Interviewer: The target is a polymerase beta-type nucleotidyltransferase domain from Bacteroidales, and the binder is an antibody Fv, with chains written H: and L: and residues counted straight along each chain.

Target: MYGLSDTVITDICSVFRSFPNIDKVLIFGSRAKGTYSEGSDIDLAAVGENITFNQLMDINIQIEDLGLLYKVDVVDYNKNVGTPIGEHIDRVGLLFYEKQ
Starting Fv, VH then VL: VH: QVQLVESGAEVKKPGSSVKVSCKASGGSLDGAIISWVRQAPGRGLEWMGRFVPKFEIANYAQNFPGRVTITADKSTSTVYMELRSLTSDDTAVYYCARTELETKKQVWGQGTMVTVSS VL: AIRMTQSPSTLSASVGDRVTITCRASQTVNKNLAWYQQKPGKAPKLLIYDASKLQSGVPSRFSGSGSGTEFTLTISSLQPDDFATYYCQQTYGGDDITFGQGTRLEIK

In silico complex, binder last:
């Protein structure tokens, strides 16, 4: 899915699961559009209440600690509403993770 | 062309809630954002929130803390806005608007008058 | 919240005049600004998005300019159909999307 193995997806989702204020994560960019190459970035937008800068930093550190072969970028969805990136996410984004 | 038809006018008592519907015809809810905007008589426009049907994500204006819920029923192409704990300051016309993500084409409902009085 | 202040509050002008309405933001909104027209008893109509992009079907006499904190809507030659109230809206702020207070354009 998105050109990623089930293991990669599961490992990334396990990071988000540890943050109960994150309700959803959307994937956008080339992997959401289907225009990715093997080494394309993983562009993610976290949807949740009161996501702080420190929390985003912590998420990025935990994802880096997974040792994946991909660059993973995580942005705050709500802070990007109405911006060019936010409009891109709304247009092409796909559900990547949903809190159960 | 997509058209938006809102529910009829309502008269409400203070402390109650109101749920306004916005039905889209001639197109799907997907590929667009639904926004809610209100206007008190003789006053300006006030953004209340938006809903992204594809993801079921809502964003709410800061000046309605905990009072607004926006939901949708995709099977009927209808978006709902519920405003709770009504006061007379909530007397207004409530508009829904649909903005196409790819084209920025925008259509508006006809407005729903909500009157809050004892 | 990002405050949007329009000037003037009311403007009287004659058919054929060039009209300029100003919108000022309390902090930068980059180019994330829209202009709306509203006639009495009607829903608002989007005229300009992204500060300067003309919405489909809007007459070319309407134009928008500005970025950051200062924005203008210009009607190059006022027509009778342009009698309305005009609102700016910033769309930069996520859950902090706000309108200006409006400018009522009256035909002399």
């Amino acid at each position: 899915m998105y050109g990623l193995s089930d293991t990669v997806i599961t490992d990334i989702c396990s990071v988000f699961r540890s943050f109960p204020n994150i309700d959803k994560v959307l994937i956008f960019g080339s992997r959401a559009k289907g225009t990715y190459s093997e080494g394309s970035d993983i562009d993610l937008a976290a949807v949740g209440e009161n996501i702080t800068f420190n929390q985003l930093m912590d998420i990025n550190i935990q994802i880096e600690d997974l040792g994946l072969l991909y660059k993973v970028d995580v942005v705050d969805y709500n802070k990007n509403v109405g911006t060019p990136i936010g409009e891109h996410i709304d247009r092409v984004g796909l559900l990547f993770y949903e809190k159960q | 062309q997509v058209q938006l038809v809102e529910s009829g006018a309502e008269v409400k008592k203070p402390g109650s809630s109101v749920k306004v519907s916005c039905k889209a015809s001639g197109g799907s809810l997907d590929g667009a954002i639904i926004s809610w905007v209100r206007q008190a008589p003789g006053r300006g426009l006030e953004w209340m929130g938006r809903f992204v049907p594809k993801f079921e994500i809502a964003n709410y204006a800061q000046n309605f803390p905990g009072r607004v819920t926006i939901t949708a029923d995709k099977s009927t192409s209808t978006v709902y806005m519920e405003l709770r704990s009504l006061t007379s300051d909530d007397t207004a016309v409530y508009y829904c608007a649909r903005t196409e993500l790819e084209t920025k084409k925008q259509v508006w409902g006809q407005g729903t008058m909500v009157t809050v009085s004892s | 919240a990002i405050r949007m202040t329009q000037s003037p509050s009311t403007l009287s002008a004659s058919v054929g005049d060039r009209v300029t309405i100003t919108c000022r933001a309390s902090q930068t909104v980059n180019k994330n600004l829209a202009w709306y027209q509203q006639k009495p008893g009607k829903a608002p109509k989007l005229l300009i998005y992204d500060a300067s992009k003309l919405q489909s079907g809007v007459p070319s006499r309407f134009s928008g300019s500005g970025s950051g904190t200062e924005f203008t809507l210009t009607i190059s030659s006022l027509q009778p159909d342009d009698f309305a109230t005009y609102y700016c809206q910033q769309t930069y702020g996520g859950d902090d999307i706000t309108f200006g207070q409006g400018t009522r354009l009256e035909i002399k």

How does this starting design sit?

Designer: Mostly through its heavy chain. H:R50 forms a salt bridge with the target's D90, hydrogen-bonds to its Y77 and rests on its V81. H:K54 reaches the target's backbone at D90, R91 and G93. H:F55 lies against the target's L26, D90, G93 and L94, H:I57 against its V47 and Y77, and H:N59 hydrogen-bonds to its N78. The backbones of H:F55 and H:E56 both bond to the target's K24. From CDR-H3, H:L101 covers the target's D90 and R91, H:E102 sits on R91, and H:K104 pairs with E87. The light chain stays at the edge, where L:D50 lies near the target's E87, negative beside negative. All of this comes from modelled structures, not measurements, so take every effect on binding as a prediction.

Interviewer: The first variant is H:R50->K/H:N59->Q, both in CDR-H2. What becomes of it?

Designer: It is predicted to be severely harmful, so the starting design remains the reference. The old residues hold the target's Y77, V81 and D90 through H:R50, and N78 through H:N59; the variant has no placement the model trusts. Lysine keeps the positive charge, so charge alone is probably not enough at H:50, though H:N59->Q may share the blame.

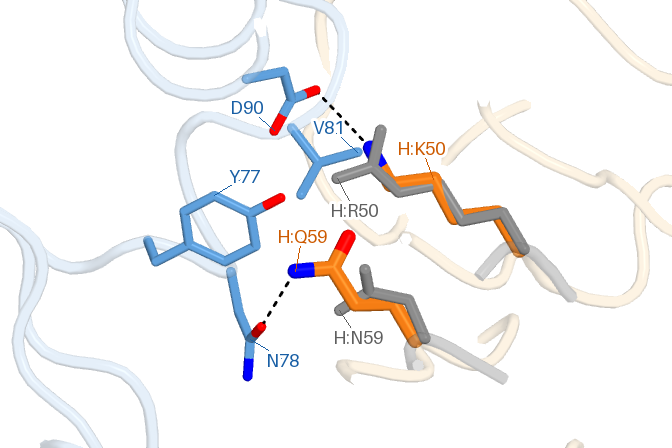
H:R50->K/H:N59->Q near the target's Y77, N78, V81 and D90, with old side chains gray, new ones orange and target residues blue. Each close-up shows one of several predicted models, with close polar atoms joined by dashes; some don't hold up in repeat predictions, and the text doesn't count them.

Interviewer: Now H:R50->A/H:L101->N. One is in CDR-H2, the other in CDR-H3.

Designer: Again this is predicted to be severely harmful, and the reference is unchanged. Alanine has neither the charge to pair with the target's D90 nor the polar group to bond to Y77. H:L101->N swaps a greasy side chain over D90 and R91 for a polar one. The model finds no reliable pose, and the two effects can't be separated.

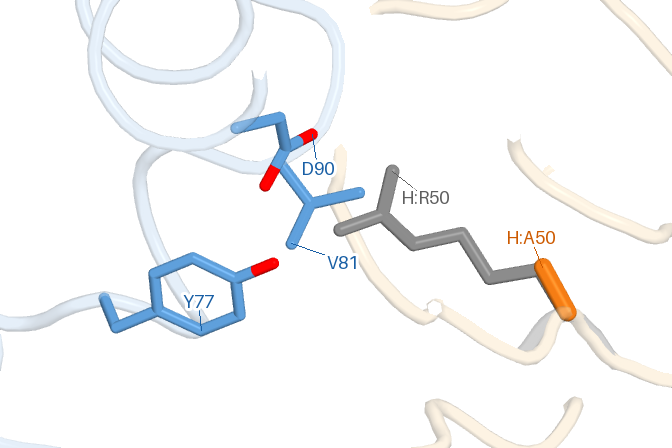
H:R50->A laid onto the earlier design's pose, with the target's Y77, V81 and D90.

Interviewer: Next, H:I57->P/L:G94->E. H:I57 lies on the target's V47 and Y77, while L:G94, in CDR-L3, only grazes N78 and V81.

Designer: The pair is predicted to be badly harmful, and neither mutation is kept. No dependable pose emerges, so there are no new contacts to read. Proline restricts the backbone, which may disturb CDR-H2, but glutamate arrives at L:94 in the same variant and could matter as much.

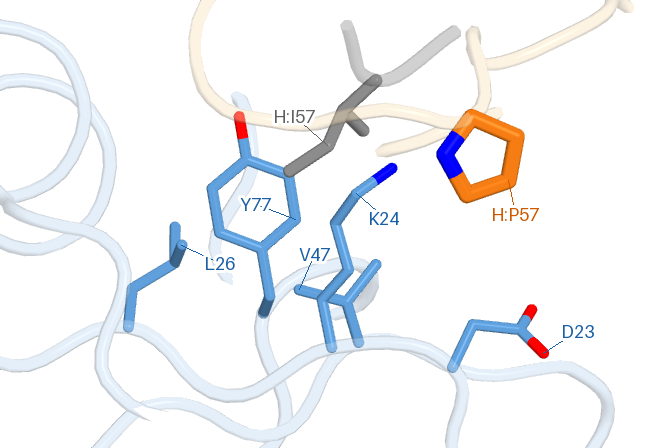
H:I57->P laid onto the earlier design's pose, with the target's D23, K24, L26, V47 and Y77.

Interviewer: What about a large aromatic at the same heavy-chain position: H:I57->W/L:Y92->M?

Designer: Predicted to be harmful, though less drastically. The binder moves to a different place: H:W57 now lies on the target's F53, L56, M57 and N60, and L:M92 on its T52, where L:Y92 had lightly touched V81 and T83. Tryptophan is much bulkier than isoleucine and may not fit the old spot by V47 and Y77. The reference is still the starting design.

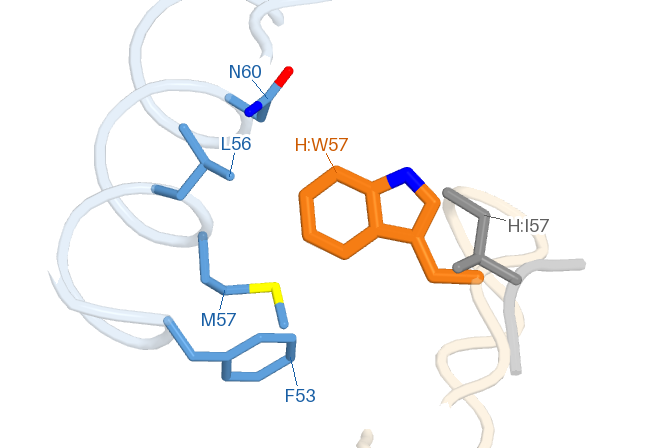
H:I57->W in its new pose with the old binder laid on, and the target's F53, L56, M57 and N60.

Interviewer: A gentler swap at that position, then: H:I57->V/H:N59->G.

Designer: This one is predicted to be severely harmful too, and the reference holds. Valine is still greasy and only slightly smaller than isoleucine. Glycine, by contrast, removes the whole side chain that bonds to the target's N78, so H:N59->G may well carry much of the loss. With no trustworthy pose, that stays a guess.

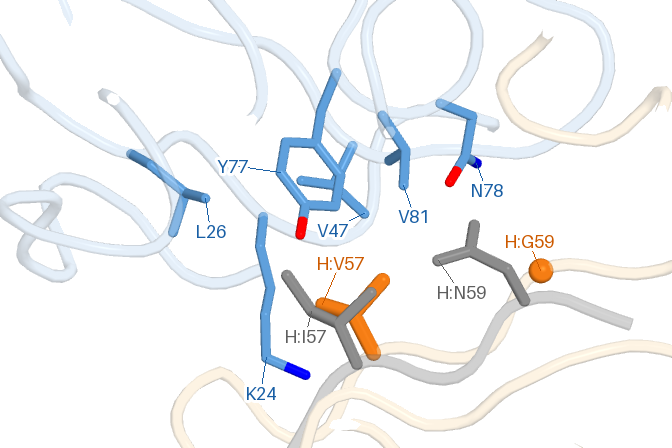
H:I57->V/H:N59->G near the target's K24, L26, V47, Y77, N78 and V81.

Interviewer: H:F55->Y/H:L101->M keeps an aromatic ring in CDR-H2 and a greasy chain in CDR-H3. How does that do?

Designer: The prediction is strongly harmful, and both mutations are dropped. H:F55 rests on the target's L26 and L94, among others, and tyrosine would bring a polar hydroxyl to that greasy surface. That may be the problem, but methionine replaces H:L101 over D90 and R91 at the same time, and the model settles on no pose.

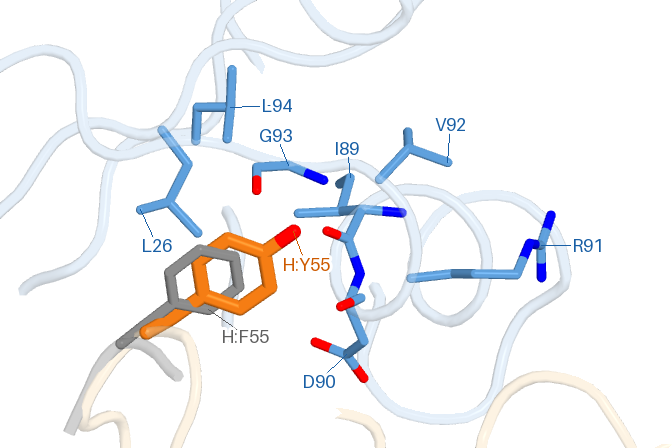
H:F55->Y laid onto the earlier design's pose, with the target's L26, I89, D90, R91, V92, G93 and L94.

Interviewer: Over to CDR-L3, with L:T91->K/L:I97->H. L:T91 skims the target's V81 and G82, and L:I97 has no lasting contact.

Designer: This variant is predicted to be helpful, so it becomes the reference, carrying both mutations. L:K91 lightly touches the target's V81, G82 and T83, and L:H97 now brushes V81 and G82. Nearby, the backbone of L:G94 gains a bond to the backbone of N78, while H:F55 loses its backbone bond to K24. The closer light chain may explain the gain, but the two mutations can't be credited separately.

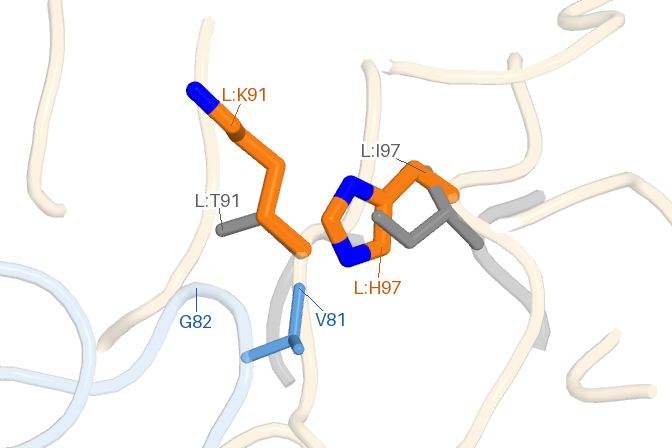
L:T91->K/L:I97->H near the target's V81 and G82.

Interviewer: On that new reference, H:F55->D/L:G94->Q?

Designer: Severely harmful, by the prediction, and the reference keeps H:F55 and L:G94. Aspartate puts a negative charge where phenylalanine lies on the target's L26, G93 and L94, a poor match for greasy neighbors. L:G94->Q also alters the residue whose backbone bonds to N78. The pose is lost, and the shares of blame are unknown.

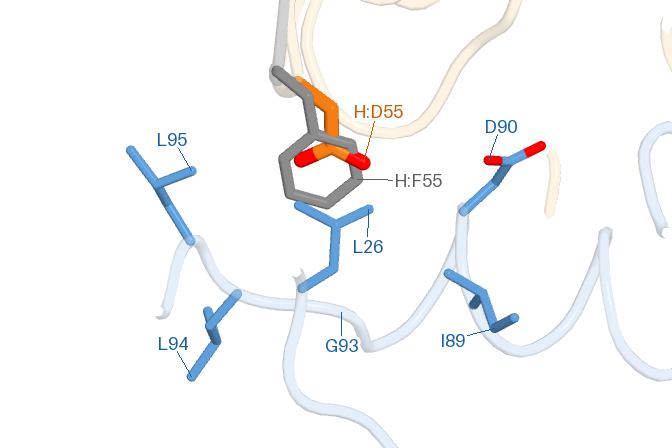
H:F55->D laid onto the earlier design's pose, with the target's L26, I89, D90, G93, L94 and L95.

Interviewer: And H:R50->W/L:K91->Y, an aromatic in place of each positive residue?

Designer: It is predicted to be deeply harmful, leaving the reference as it was. Tryptophan is large enough to fill space but has no positive charge for the target's D90, which probably hurts. L:K91, which only skims V81, G82 and T83, changes as well. Neither new residue has a placement worth reading.

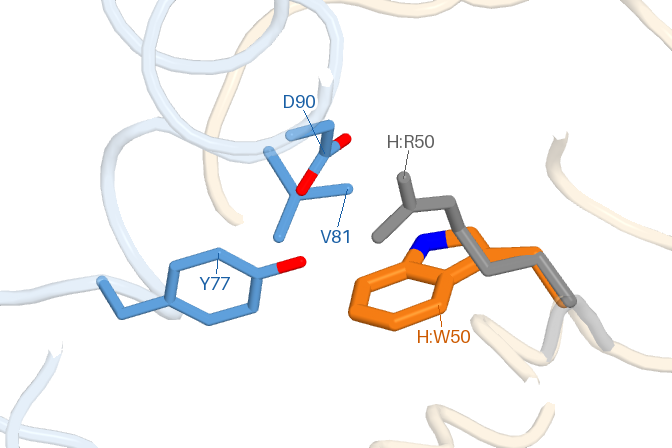
H:R50->W laid onto the earlier design's pose, with the target's Y77, V81 and D90.

Interviewer: Next is H:I57->T/L:N32->Y. In the reference, H:I57 covers the target's K24, V47 and Y77, and L:N32 lightly meets G82, T83 and P84.

Designer: A strongly harmful result is predicted, and neither mutation is carried forward. H:T57 keeps K24 but lets go of V47 and Y77, as might be expected of a smaller, more polar side chain. L:Y32 does settle on the target's P84, yet that contact evidently doesn't make up the difference.

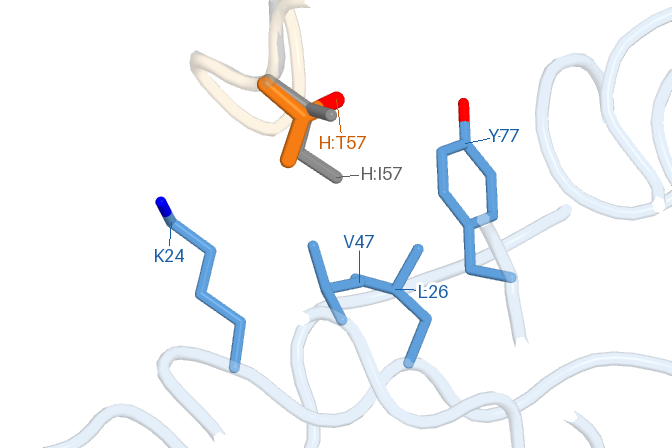
H:I57->T near the target's K24, L26, V47 and Y77.

Interviewer: Then H:R50->V/L:G94->D.

Designer: Predicted to be severely harmful, with the reference unmoved. The binder lands elsewhere: H:V50 sits on the target's F53, and L:D94 makes hydrogen bonds around T52, F53 and N54. So new contacts appear, but in place of the old site. Valine can't pair with D90 as arginine does, which may help to unseat the pose, though L:G94->D could contribute.

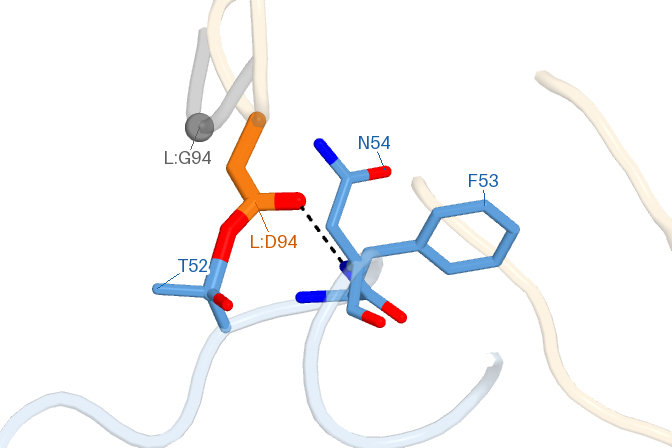
L:G94->D in its new pose with the old binder laid on, and the target's T52, F53 and N54.

Interviewer: H:E56->D/H:L101->G shortens one side chain and removes another. What follows?

Designer: The variant is predicted to be harmful, plainly but not drastically, so the reference stays. H:D56 gains a backbone bond to the target's K24, and H:E102 forms a salt bridge with R91. Against that, H:G101 leaves D90 and only grazes R91, and H:K54 loses its bond to D90's backbone. Glycine has no side chain to cover that surface, a likely cost the new bonds don't repay.

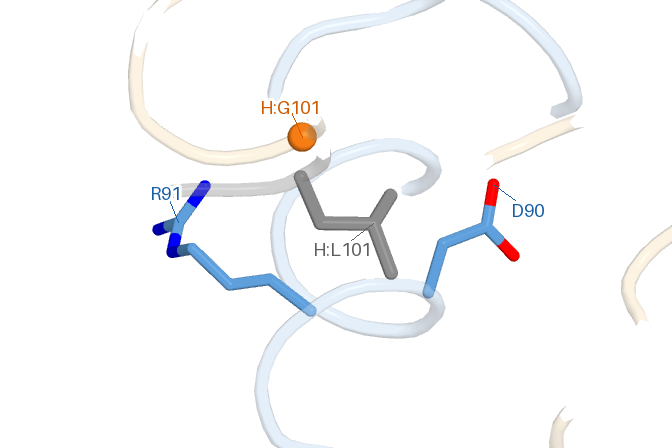
H:L101->G near the target's D90 and R91.

Interviewer: Here is H:V52->T/L:G94->R. H:V52 only brushes the target's Y77 and D90.

Designer: Strongly harmful, according to the prediction, and the reference is kept. H:T52 has the same faint contacts as before. L:R94 lies on the target's N78 and V81, but the backbone bond to N78 is gone, and so is H:K54's bond to D90's backbone. A long, charged side chain at L:94 may crowd out that close backbone approach, though H:V52->T isn't cleared.

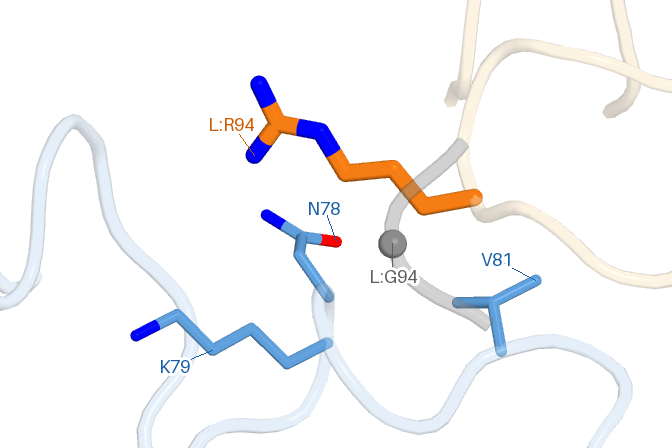
L:G94->R near the target's N78, K79 and V81.

Interviewer: H:I33->F/L:G93->A, one in CDR-H1 and one in CDR-L3?

Designer: This is predicted to be harmful, to a moderate degree, and is not adopted. H:F33 loses the contact H:I33 has with the target's D90. L:A93 no longer makes its backbone bond to V81, and L:G94 loses its own to N78. Even alanine's small side chain may be too much at L:93, but the larger ring at H:33 could be involved.

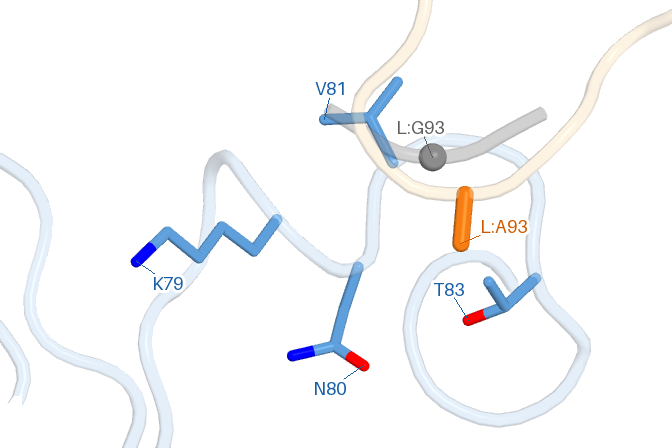
L:G93->A near the target's K79, N80, V81 and T83.

Interviewer: Now H:F55->W/H:E56->D, two neighbors in CDR-H2.

Designer: Severely harmful again by prediction, and the reference doesn't change. Tryptophan is aromatic and greasy like phenylalanine, but bigger, so size may be the trouble against the target's L26, G93 and L94. The model offers no firm pose to check that, and H:E56->D comes along with it.

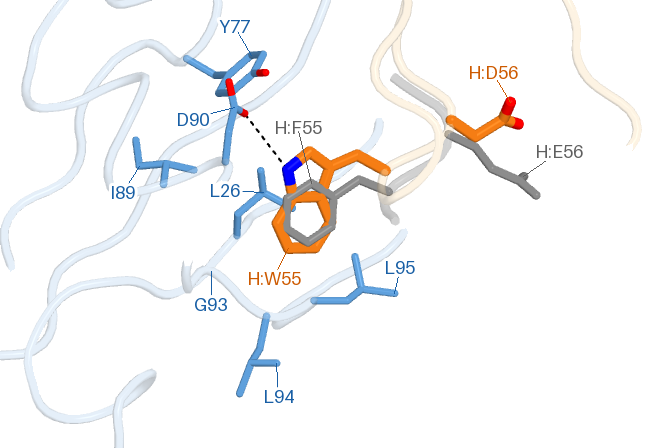
H:F55->W/H:E56->D near the target's L26, Y77, I89, D90, G93, L94 and L95.

Interviewer: H:E102->K/L:N32->K adds two positive charges. Where do they end up?

Designer: One beside the target's R91, the other beside its E87, and the variant is predicted to be strongly harmful. L:K32 does form a salt bridge with E87. H:K102 still lies on R91, but now positive meets positive, a plausible reason for the loss. The backbone bond from L:G94 to N78 also disappears. Both mutations are left out of the reference.

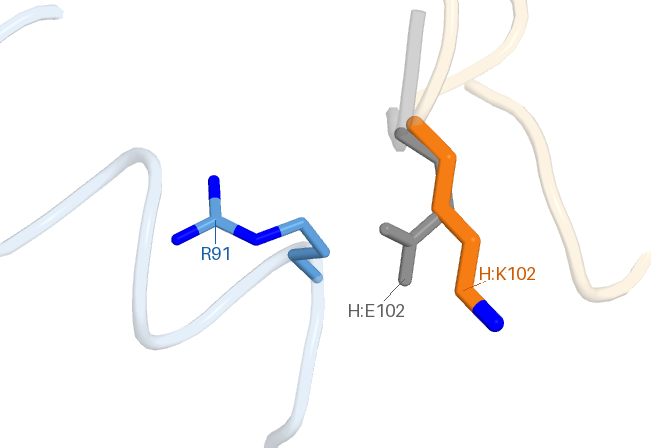
H:E102->K near the target's R91.

Interviewer: And H:I33->T/L:N30->G? H:I33 rests on the target's D90, and L:N30 has no steady contact.

Designer: That variant is predicted to be helpful, and it becomes the reference, adding both mutations to L:T91->K/L:I97->H. The contacts don't really explain why. H:T33 touches D90 more lightly than isoleucine did, and L:G30 still meets nothing steadily. A smaller, polar residue may simply be more at ease beside a charged one, but L:N30->G could matter too.

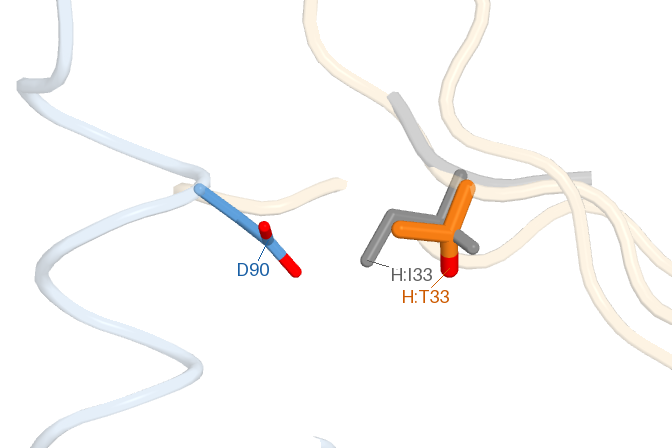
H:I33->T near the target's D90.

Interviewer: So which design comes out on top?

Designer: That last one, with H:I33->T, L:N30->G, L:T91->K and L:I97->H together. It is predicted to be far better than the starting design, with a confidently modelled interface.

Best design, VH then VL: VH: QVQLVESGAEVKKPGSSVKVSCKASGGSLDGATISWVRQAPGRGLEWMGRFVPKFEIANYAQNFPGRVTITADKSTSTVYMELRSLTSDDTAVYYCARTELETKKQVWGQGTMVTVSS VL: AIRMTQSPSTLSASVGDRVTITCRASQTVGKNLAWYQQKPGKAPKLLIYDASKLQSGVPSRFSGSGSGTEFTLTISSLQPDDFATYYCQQKYGGDDHTFGQGTRLEIK

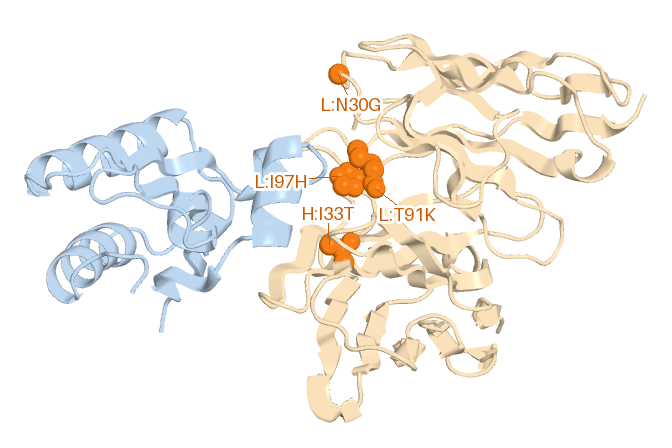
The whole final complex, with the target pale blue, the binder pale orange and the side chains that differ from the start shown as orange spheres.

Interviewer: What does this target want from a binder, then?

Designer: The predictions favor keeping the CDR-H2 core. At H:50 they favor arginine, facing the target's D90, Y77 and V81; lysine, alanine, tryptophan and valine all appear in failing variants. At H:55 they favor phenylalanine against L26, G93 and L94, rather than a polar, charged or larger residue. At H:57, isoleucine suits V47 and Y77. Proline, tryptophan and threonine fare badly there, while valine's case is clouded by H:N59->G. Asparagine at H:59, bonding to N78, is also worth keeping.

In CDR-H3, a greasy leucine at H:101 is favored over D90 and R91, and a negative residue at H:102 beside R91. H:K104, paired with E87, is never changed, so its worth is untested, as is the cost of L:D50 near that same E87.

On the light chain, L:93 and L:94 seem best left as glycine, so that their backbones can bond to V81 and to N78 and K79. Light contact from L:K91 and L:H97 goes with a gain, as does threonine at H:33, where phenylalanine does not. Nearly every one of these lessons comes from paired mutations, so the next useful step is to test them one at a time.